# Fitting an antibody to a helical face of a sigma factor

How does a binder cover an oily surface that is ringed with charges? This site on an RNA polymerase sigma factor from Pseudomonadota places leucines and aromatic rings beside arginines, a lysine and a glutamate. Burying nonpolar groups is generally favorable, but a charge stripped of its water needs a new partner.

The binder is an antibody Fv with a heavy chain (HC) and a light chain (LC). All structures here are computed, and every effect comes from comparing modelled interfaces rather than from measurement.

Target sequence: MHQANASAPAEDPSELIARVCRRDLRAFECLYRDYHPRLTRFLTSMIRRPQLVEEVLNDTMLVVWNQPERYNGASKLSTWIFAIAYRKALMALQRQDDPVDDGRAESRASAEAGPEDELGQRQVRKILLKAIGELSPDHRTVVDLTYFHEIGYREIAEIMDCPVDTVKTRMFHARRHLRRRLAGGLADWL

Starting antibody: VH: EVQLVQSGAEVKKPGSSVKVSCKASGGAFILSRISWVRQAPGQGLEWMGAITIISGITNYAQKFQGRVTITADESTSTAYMELSSLRSEDTAVYYCARQEVFPLDLDYWGQGTLVTVSS VL: NFMLTQPHSVSESPGKTVTISCTRSSGSNIDNYVQWYQQRPGSAPTTVIYEGDFRPSGVPDRFSGSIDSSSNSASLTISGLKTEDEADYYCQSVGDSPLIMIFGGGTKLTVL

This is the structural model for those sequences.
Amino acid sequence: MHQANASAPAEDPSELIARVCRRDLRAFECLYRDYHPRLTRFLTSMIRRPQLVEEVLNDTMLVVWNQPERYNGASKLSTWIFAIAYRKALMALQRQDDPVDDGRAESRASAEAGPEDELGQRQVRKILLKAIGELSPDHRTVVDLTYFHEIGYREIAEIMDCPVDTVKTRMFHARRHLRRRLAGGLADWL
Amino acid sequence: EVQLVQSGAEVKKPGSSVKVSCKASGGAFILSRISWVRQAPGQGLEWMGAITIISGITNYAQKFQGRVTITADESTSTAYMELSSLRSEDTAVYYCARQEVFPLDLDYWGQGTLVTVSS
Amino acid sequence: NFMLTQPHSVSESPGKTVTISCTRSSGSNIDNYVQWYQQRPGSAPTTVIYEGDFRPSGVPDRFSGSIDSSSNSASLTISGLKTEDEADYYCQSVGDSPLIMIFGGGTKLTVL
């Protein structure tokens, strides 16, 4: 049984998906290992319940395993996989009949990053994460994909199935909200 | 009142590297994205790249990809820019500038660091 | 992947109004992600307009910004020109991602 880190050689994503098309389980394991933490972070920005995050993540990767030929190469593999995850997350949220939660979804951007060096900086991190959590779902998704996944506007537009100008508008309003929310003096935060 | 104080002027030979520091004081460094912008004599502003402090994520202008490295040290509230394989056309004033994590504008600028590349 | 084009220089008399243009040459349409910086000789730049038309605290209201989608351009307008406004002015926007910044070539404003 091999346990070599196949992802360590920086394997070509198009070669990995081609191997999955040939039913190569090791190629799929490489993709799963690479995408698990990335999808967990992304889906946690949309879904509060960890159980549902895991379900949507596994459903996403099951599509990749069962229907890899649907990837046509017109976009990056990461864009295609994130688009599947986004759509499944929306469907999973719609199936829930309990849409009224406390609304204080916490981004896990800095969760478990280790102990803060100073109390002041830890509090500032919490304020930032709270401000991100106050954004509407569409605004929060654009912020998350841009700043924590380094995905450009065209790919975000493909993931979210909207025009590029809509992505830009959502980012504009998200930035204005964050600027206003964070413009208060530090004393207001502490 | 955020302040950005940069390291002093440097004279370098072609083929060497330079590392410029940018120490931030005031405000919360963790909320910063530090950009590096250079200006050759008589020329305009040219963005080189940036680091987002909270995530450690860097982004570089395509022109400098492979020659520039931007880092930060949270414990000293200091960002660094290292430019390798220096040439005479790299002679410029190098600025660091702060943005908030979700940036709109470069709201605070360092005083600039003159780097002269000559043989 | 786009460029921001500014006139190389403009000049105007004290008390008059000047407009400096910033035209996006390619890529997606110009939007509100346009900042304007003023740079006096020997000094670091300072922001005079951000997000198309907002002024930072301390910037006189004779500085204004606008976006014209039909010409794919942004403009900085300075009314009631003063000799202290003589400086270089740069527009700045973003590329395909807000993590990538692009500057215009700069405009030298002379107040005669």

Numbering runs sequentially along each chain. Antibody residues carry HC or LC, and unprefixed residues belong to the target. Each trial is compared with the template, the best design up to that point.

## Around the first and second HC loops

HC I30 rests against the target's V124 and R125. What happens when HC I30W puts a tryptophan there?

Prediction: The mutation is expected to reduce affinity, so the starting design remains the template. Tryptophan keeps both neighbors and also reaches Q121. The contacts do not explain the loss, though the large ring may fit awkwardly.

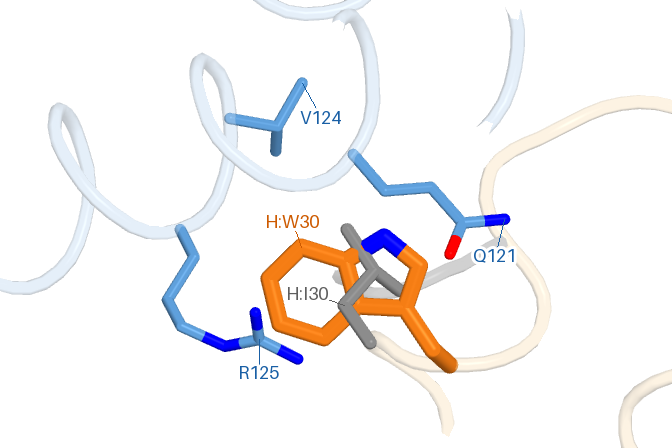
HC I30W beside Q121, V124 and R125, with the old side chain gray, the new one orange and target residues blue. Here and below, any dashes link polar atoms that lie close in one sampled model; some don't hold up in repeat predictions, and the text doesn't count them.

HC I54 lies against R125 and L128. How does an aromatic ring, HC I54F, fare here?

Prediction: This variant is predicted to bind better and becomes the template. Phenylalanine retains L128, reaches F148 and forms a backbone hydrogen bond with R125. Its ring probably spans the nonpolar patch more fully than isoleucine can.

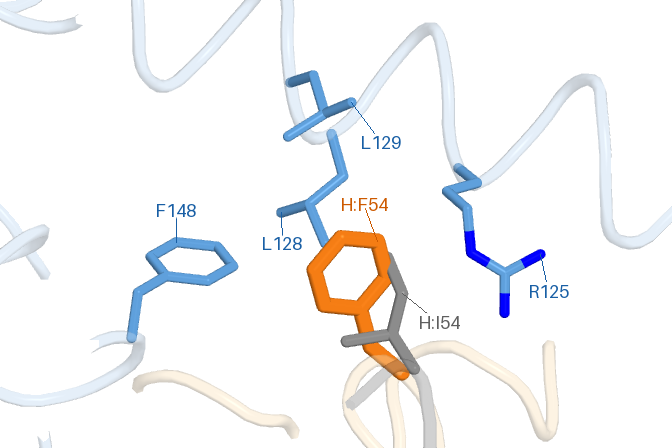
HC I54F with target R125, L128, L129 and F148.

HC L104 touches R175, while LC D96 makes a salt bridge with R154 and a backbone-to-backbone hydrogen bond with Y153. What follows from combining HC L104V and LC D96L?

Prediction: The pair is predicted to diminish binding sharply and is dropped. Valine still touches R175 and leucine keeps the backbone bond, but the salt bridge disappears. Leaving R154 without its partner is a plausible cause, although this trial cannot separate the mutations.

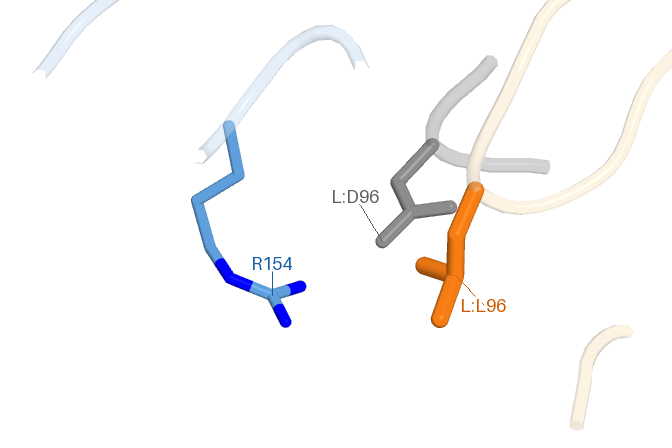
LC D96L beside target R154.

HC F54 contacts L128 and F148 and hydrogen-bonds through its backbone to R125. What does the polar amide of HC F54Q do?

Prediction: Glutamine is predicted to be harmful, so phenylalanine stays. The new residue only grazes these three neighbors, and the distant bridge from LC D96 to R154 is also lost. An amide is probably a poor cover for leucine and phenylalanine.

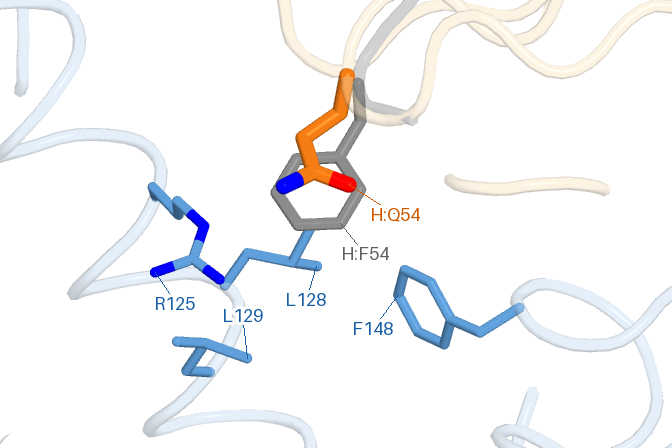
HC F54Q with target R125, L128, L129 and F148.

In the template, HC I30 meets Q121 and V124, and HC F54 covers L128 and F148. How do HC I30H and HC F54Y perform together?

Prediction: The combination is predicted to bind worse and is set aside. Histidine merely brushes Q121 and R125, while tyrosine keeps F148 but loses L128 and the bond to R125. Both rings bring polar groups that may fit poorly, and either could be responsible.

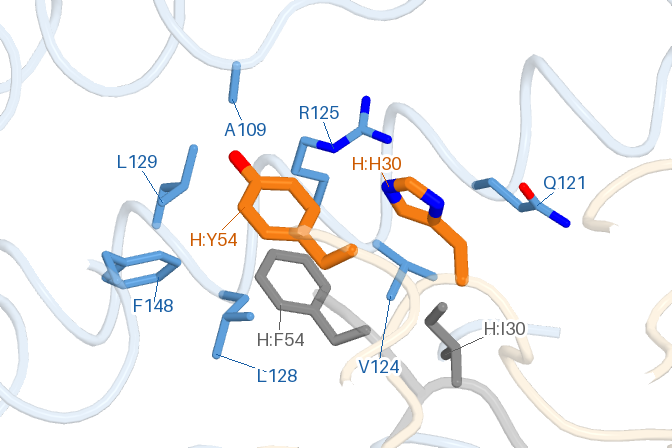
HC F54Y and HC I30H near target Q121, V124, R125, L128 and F148.

What if HC F54K replaces the ring on L128 and F148 with a flexible, positively charged side chain?

Prediction: Lysine is expected to reduce affinity greatly, and the template stands. The modelled complex is too uncertain for its contacts to be read. A positive charge would plausibly be costly on a nonpolar patch next to R125.

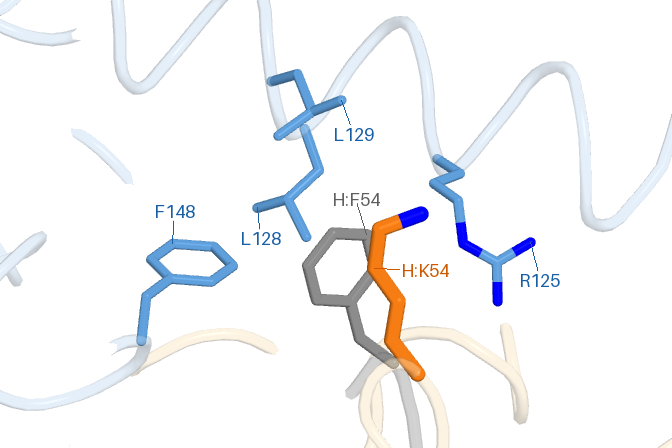
HC F54K laid onto the template's pose, with target R125, L128, L129 and F148.

Farther along the loop, HC I57 leans on E150. What is the effect of HC I57E?

Prediction: The mutation is predicted to diminish binding and is not kept. Glutamate still touches E150, but this brings two negative charges close together, and they probably repel.

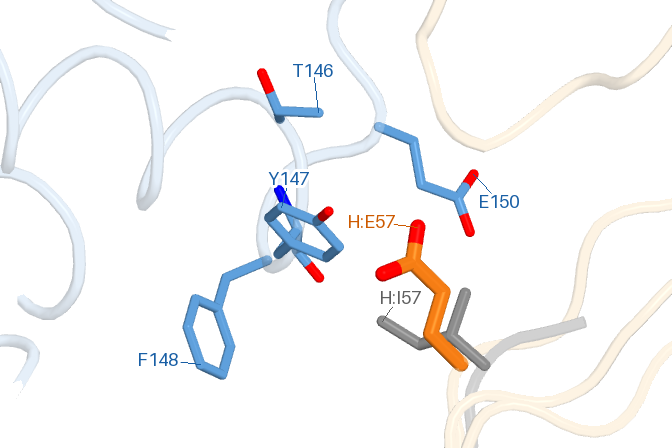
HC I57E with target T146, Y147, F148 and E150.

HC I30F adds a ring where isoleucine meets Q121 and V124, and HC F54A removes the ring on L128 and F148. How does this exchange turn out?

Prediction: The variant is predicted to bind far worse, leaving the template unchanged. The new phenylalanine lies against R125, while alanine hardly reaches F148 and loses L128. Uncovering that patch likely contributes, though the bulkier HC F30 may share the blame.

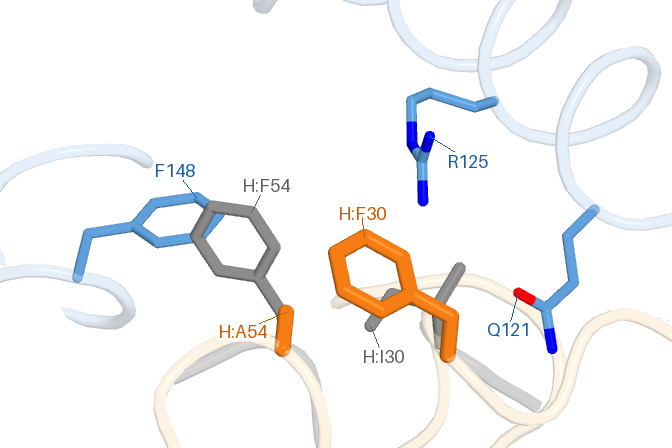
HC I30F and HC F54A near target Q121, R125 and F148, with the old binder laid onto the new pose.

## The third loops of HC and LC

HC P103 makes only glancing contact with R175 and R179. What comes of replacing its ring through HC P103A?

Prediction: Alanine is expected to enhance affinity and joins the template. It settles against R179, and LC P98 gains contact with Y147. Proline restricts the backbone, so removing it may let the loop sit more comfortably.

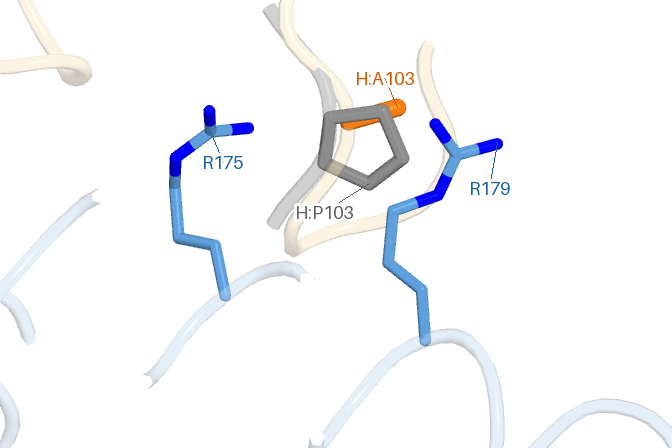
HC P103A beside target R175 and R179.

LC P98 now touches T146, Y147 and Y153. How does this proline respond to substitution in LC P98V?

Prediction: Valine is predicted to be harmless but no improvement, so proline stays. It keeps Y147 and gives up T146 and Y153, which suggests that those particular proline contacts contribute little.

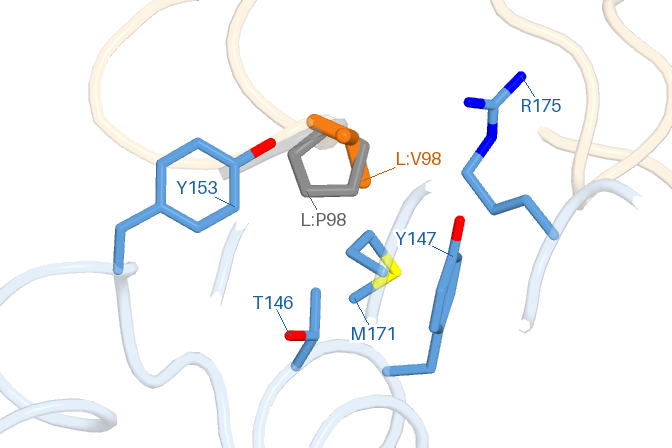
LC P98V with target T146, Y147 and Y153.

Here LC D96 touches G152 and hydrogen-bonds to the backbones of Y153 and R154, while LC L99 covers T146 and Y147. What do LC D96E and LC L99G do together?

Prediction: They are expected to reduce affinity, and neither is kept. Glutamate forms a salt bridge with R154 but loses the backbone bonds, and glycine has no lasting contact with the target. Either loss could outweigh the bridge.

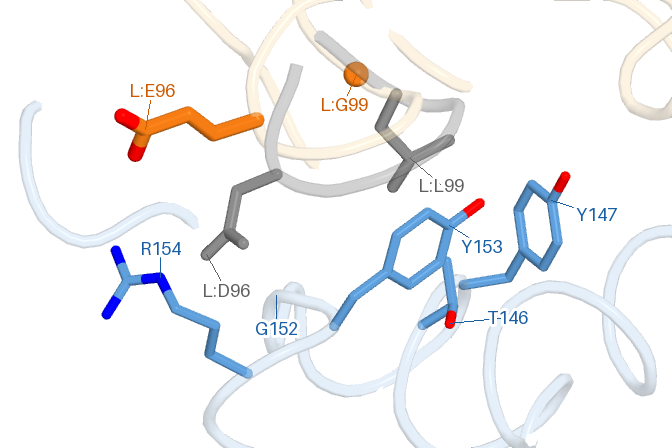
LC D96E and LC L99G with target T146, Y147, G152, Y153 and R154.

## The edges of the interface

HC S55 skims Y147, and LC E51 forms salt bridges with R175 and R179. What happens when HC S55D adds one acid and LC E51I removes another?

Prediction: The pair is predicted to be harmful and is discarded. Aspartate lies against F148, while isoleucine finds no steady partner. Losing the arginine bridges is a likely cost, though an acid beside a nonpolar ring may also hurt.

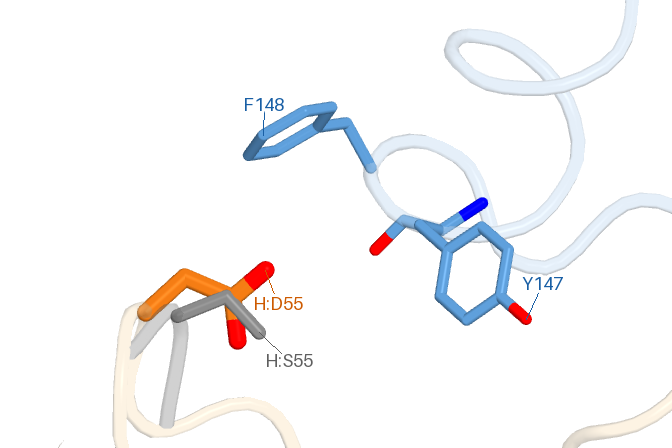
HC S55D beside target Y147 and F148.

LC S28 hydrogen-bonds to K168. What does a negative charge, LC S28D, do here?

Prediction: Affinity is expected to stay about the same, and the template keeps serine. Aspartate does form a salt bridge with K168. The cost of drawing two charges away from water may cancel the added attraction.

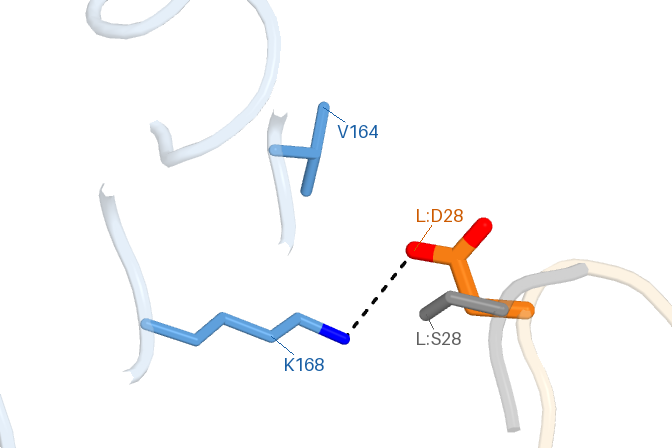
LC S28D beside target V164 and K168.

In the current template, HC I30 sits on V124 and R125. How does the smaller, more polar threonine of HC I30T compare?

Prediction: The variant is predicted to bind about equally well, and isoleucine is retained. Threonine touches the same two residues. Both side chains branch next to the backbone, so compact shape may matter more here than oiliness.

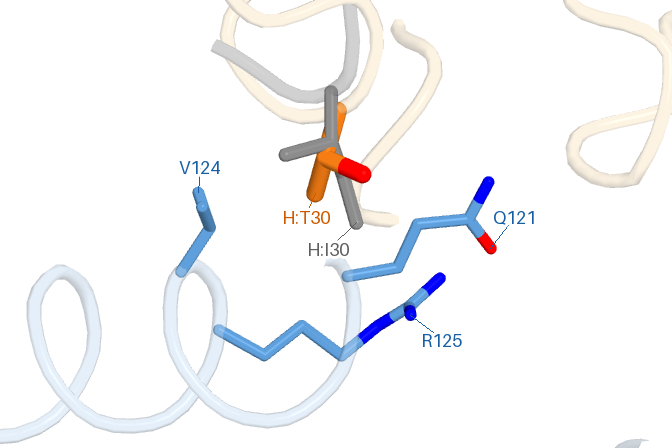
HC I30T with target Q121, V124 and R125.

LC Y33 rests on Y153 and hydrogen-bonds to the backbone of K168, while LC F54 just brushes R176. What results when LC Y33E and LC F54E turn both rings into acids?

Prediction: Together they are predicted to boost binding, and both enter the template. LC E33 stays against Y153 and hydrogen-bonds to it in place of K168, while LC E54 makes no persistent contact. Elsewhere, HC N59 gains a hydrogen bond to E150. The new bonds may help, as may extra negative charge near a basic helix, but neither mutation can be credited alone.

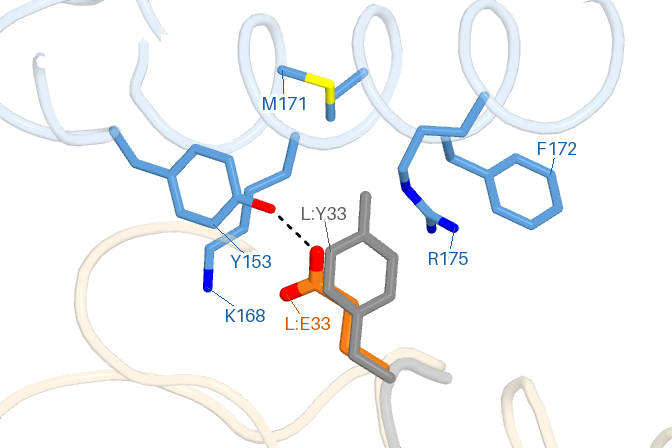
LC Y33E with target Y153, K168, F172 and R175.

## The whole interface

The best design overall carries HC I54F, HC P103A, LC Y33E and LC F54E. It is predicted to bind far better than the starting antibody, and its interface is modelled with confidence.

Final antibody: VH: EVQLVQSGAEVKKPGSSVKVSCKASGGAFILSRISWVRQAPGQGLEWMGAITIFSGITNYAQKFQGRVTITADESTSTAYMELSSLRSEDTAVYYCARQEVFALDLDYWGQGTLVTVSS VL: NFMLTQPHSVSESPGKTVTISCTRSSGSNIDNEVQWYQQRPGSAPTTVIYEGDERPSGVPDRFSGSIDSSSNSASLTISGLKTEDEADYYCQSVGDSPLIMIFGGGTKLTVL

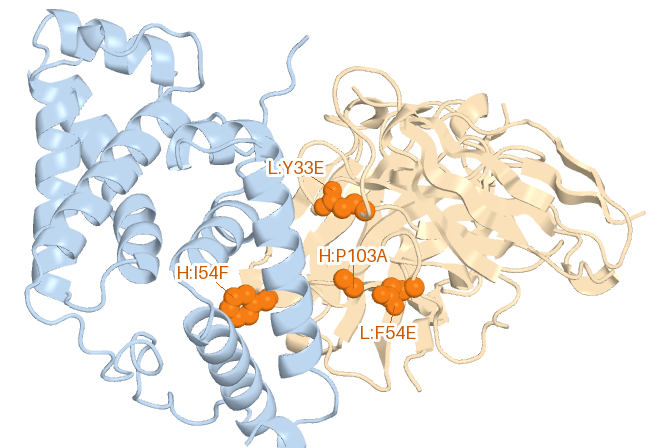
The final complex, with the target pale blue, the binder pale orange and side chains that differ from the start as orange spheres.

The predictions favor a nonpolar core. HC F54 covers L128, L129 and F148, and HC F102 lies among L128, I132, Y147, L178 and L182. HC L31, HC I57 and LC L99 extend that surface, although the roles of HC F102 and HC L31 rest on modelled contacts alone. Alanine is preferred to proline at HC 103, and either isoleucine or threonine suits HC 30.

Around the core, the predictions favor acids facing the target's basic residues. LC D96 pairs with R154, LC E51 with R175, LC D31 with K168, HC E74 with R125 and HC E100 with R179. Glutamates at LC 33 and LC 54 are favored as a pair, whereas another salt bridge at LC 28 makes little difference.

The predictions argue against tryptophan at HC 30, glutamine or lysine at HC 54, and an acid at HC 57 next to E150. Less directly, the paired mutations caution against tyrosine or alanine at HC 54, removing the acid at LC 51 or LC 96, and stripping the side chain from LC 99.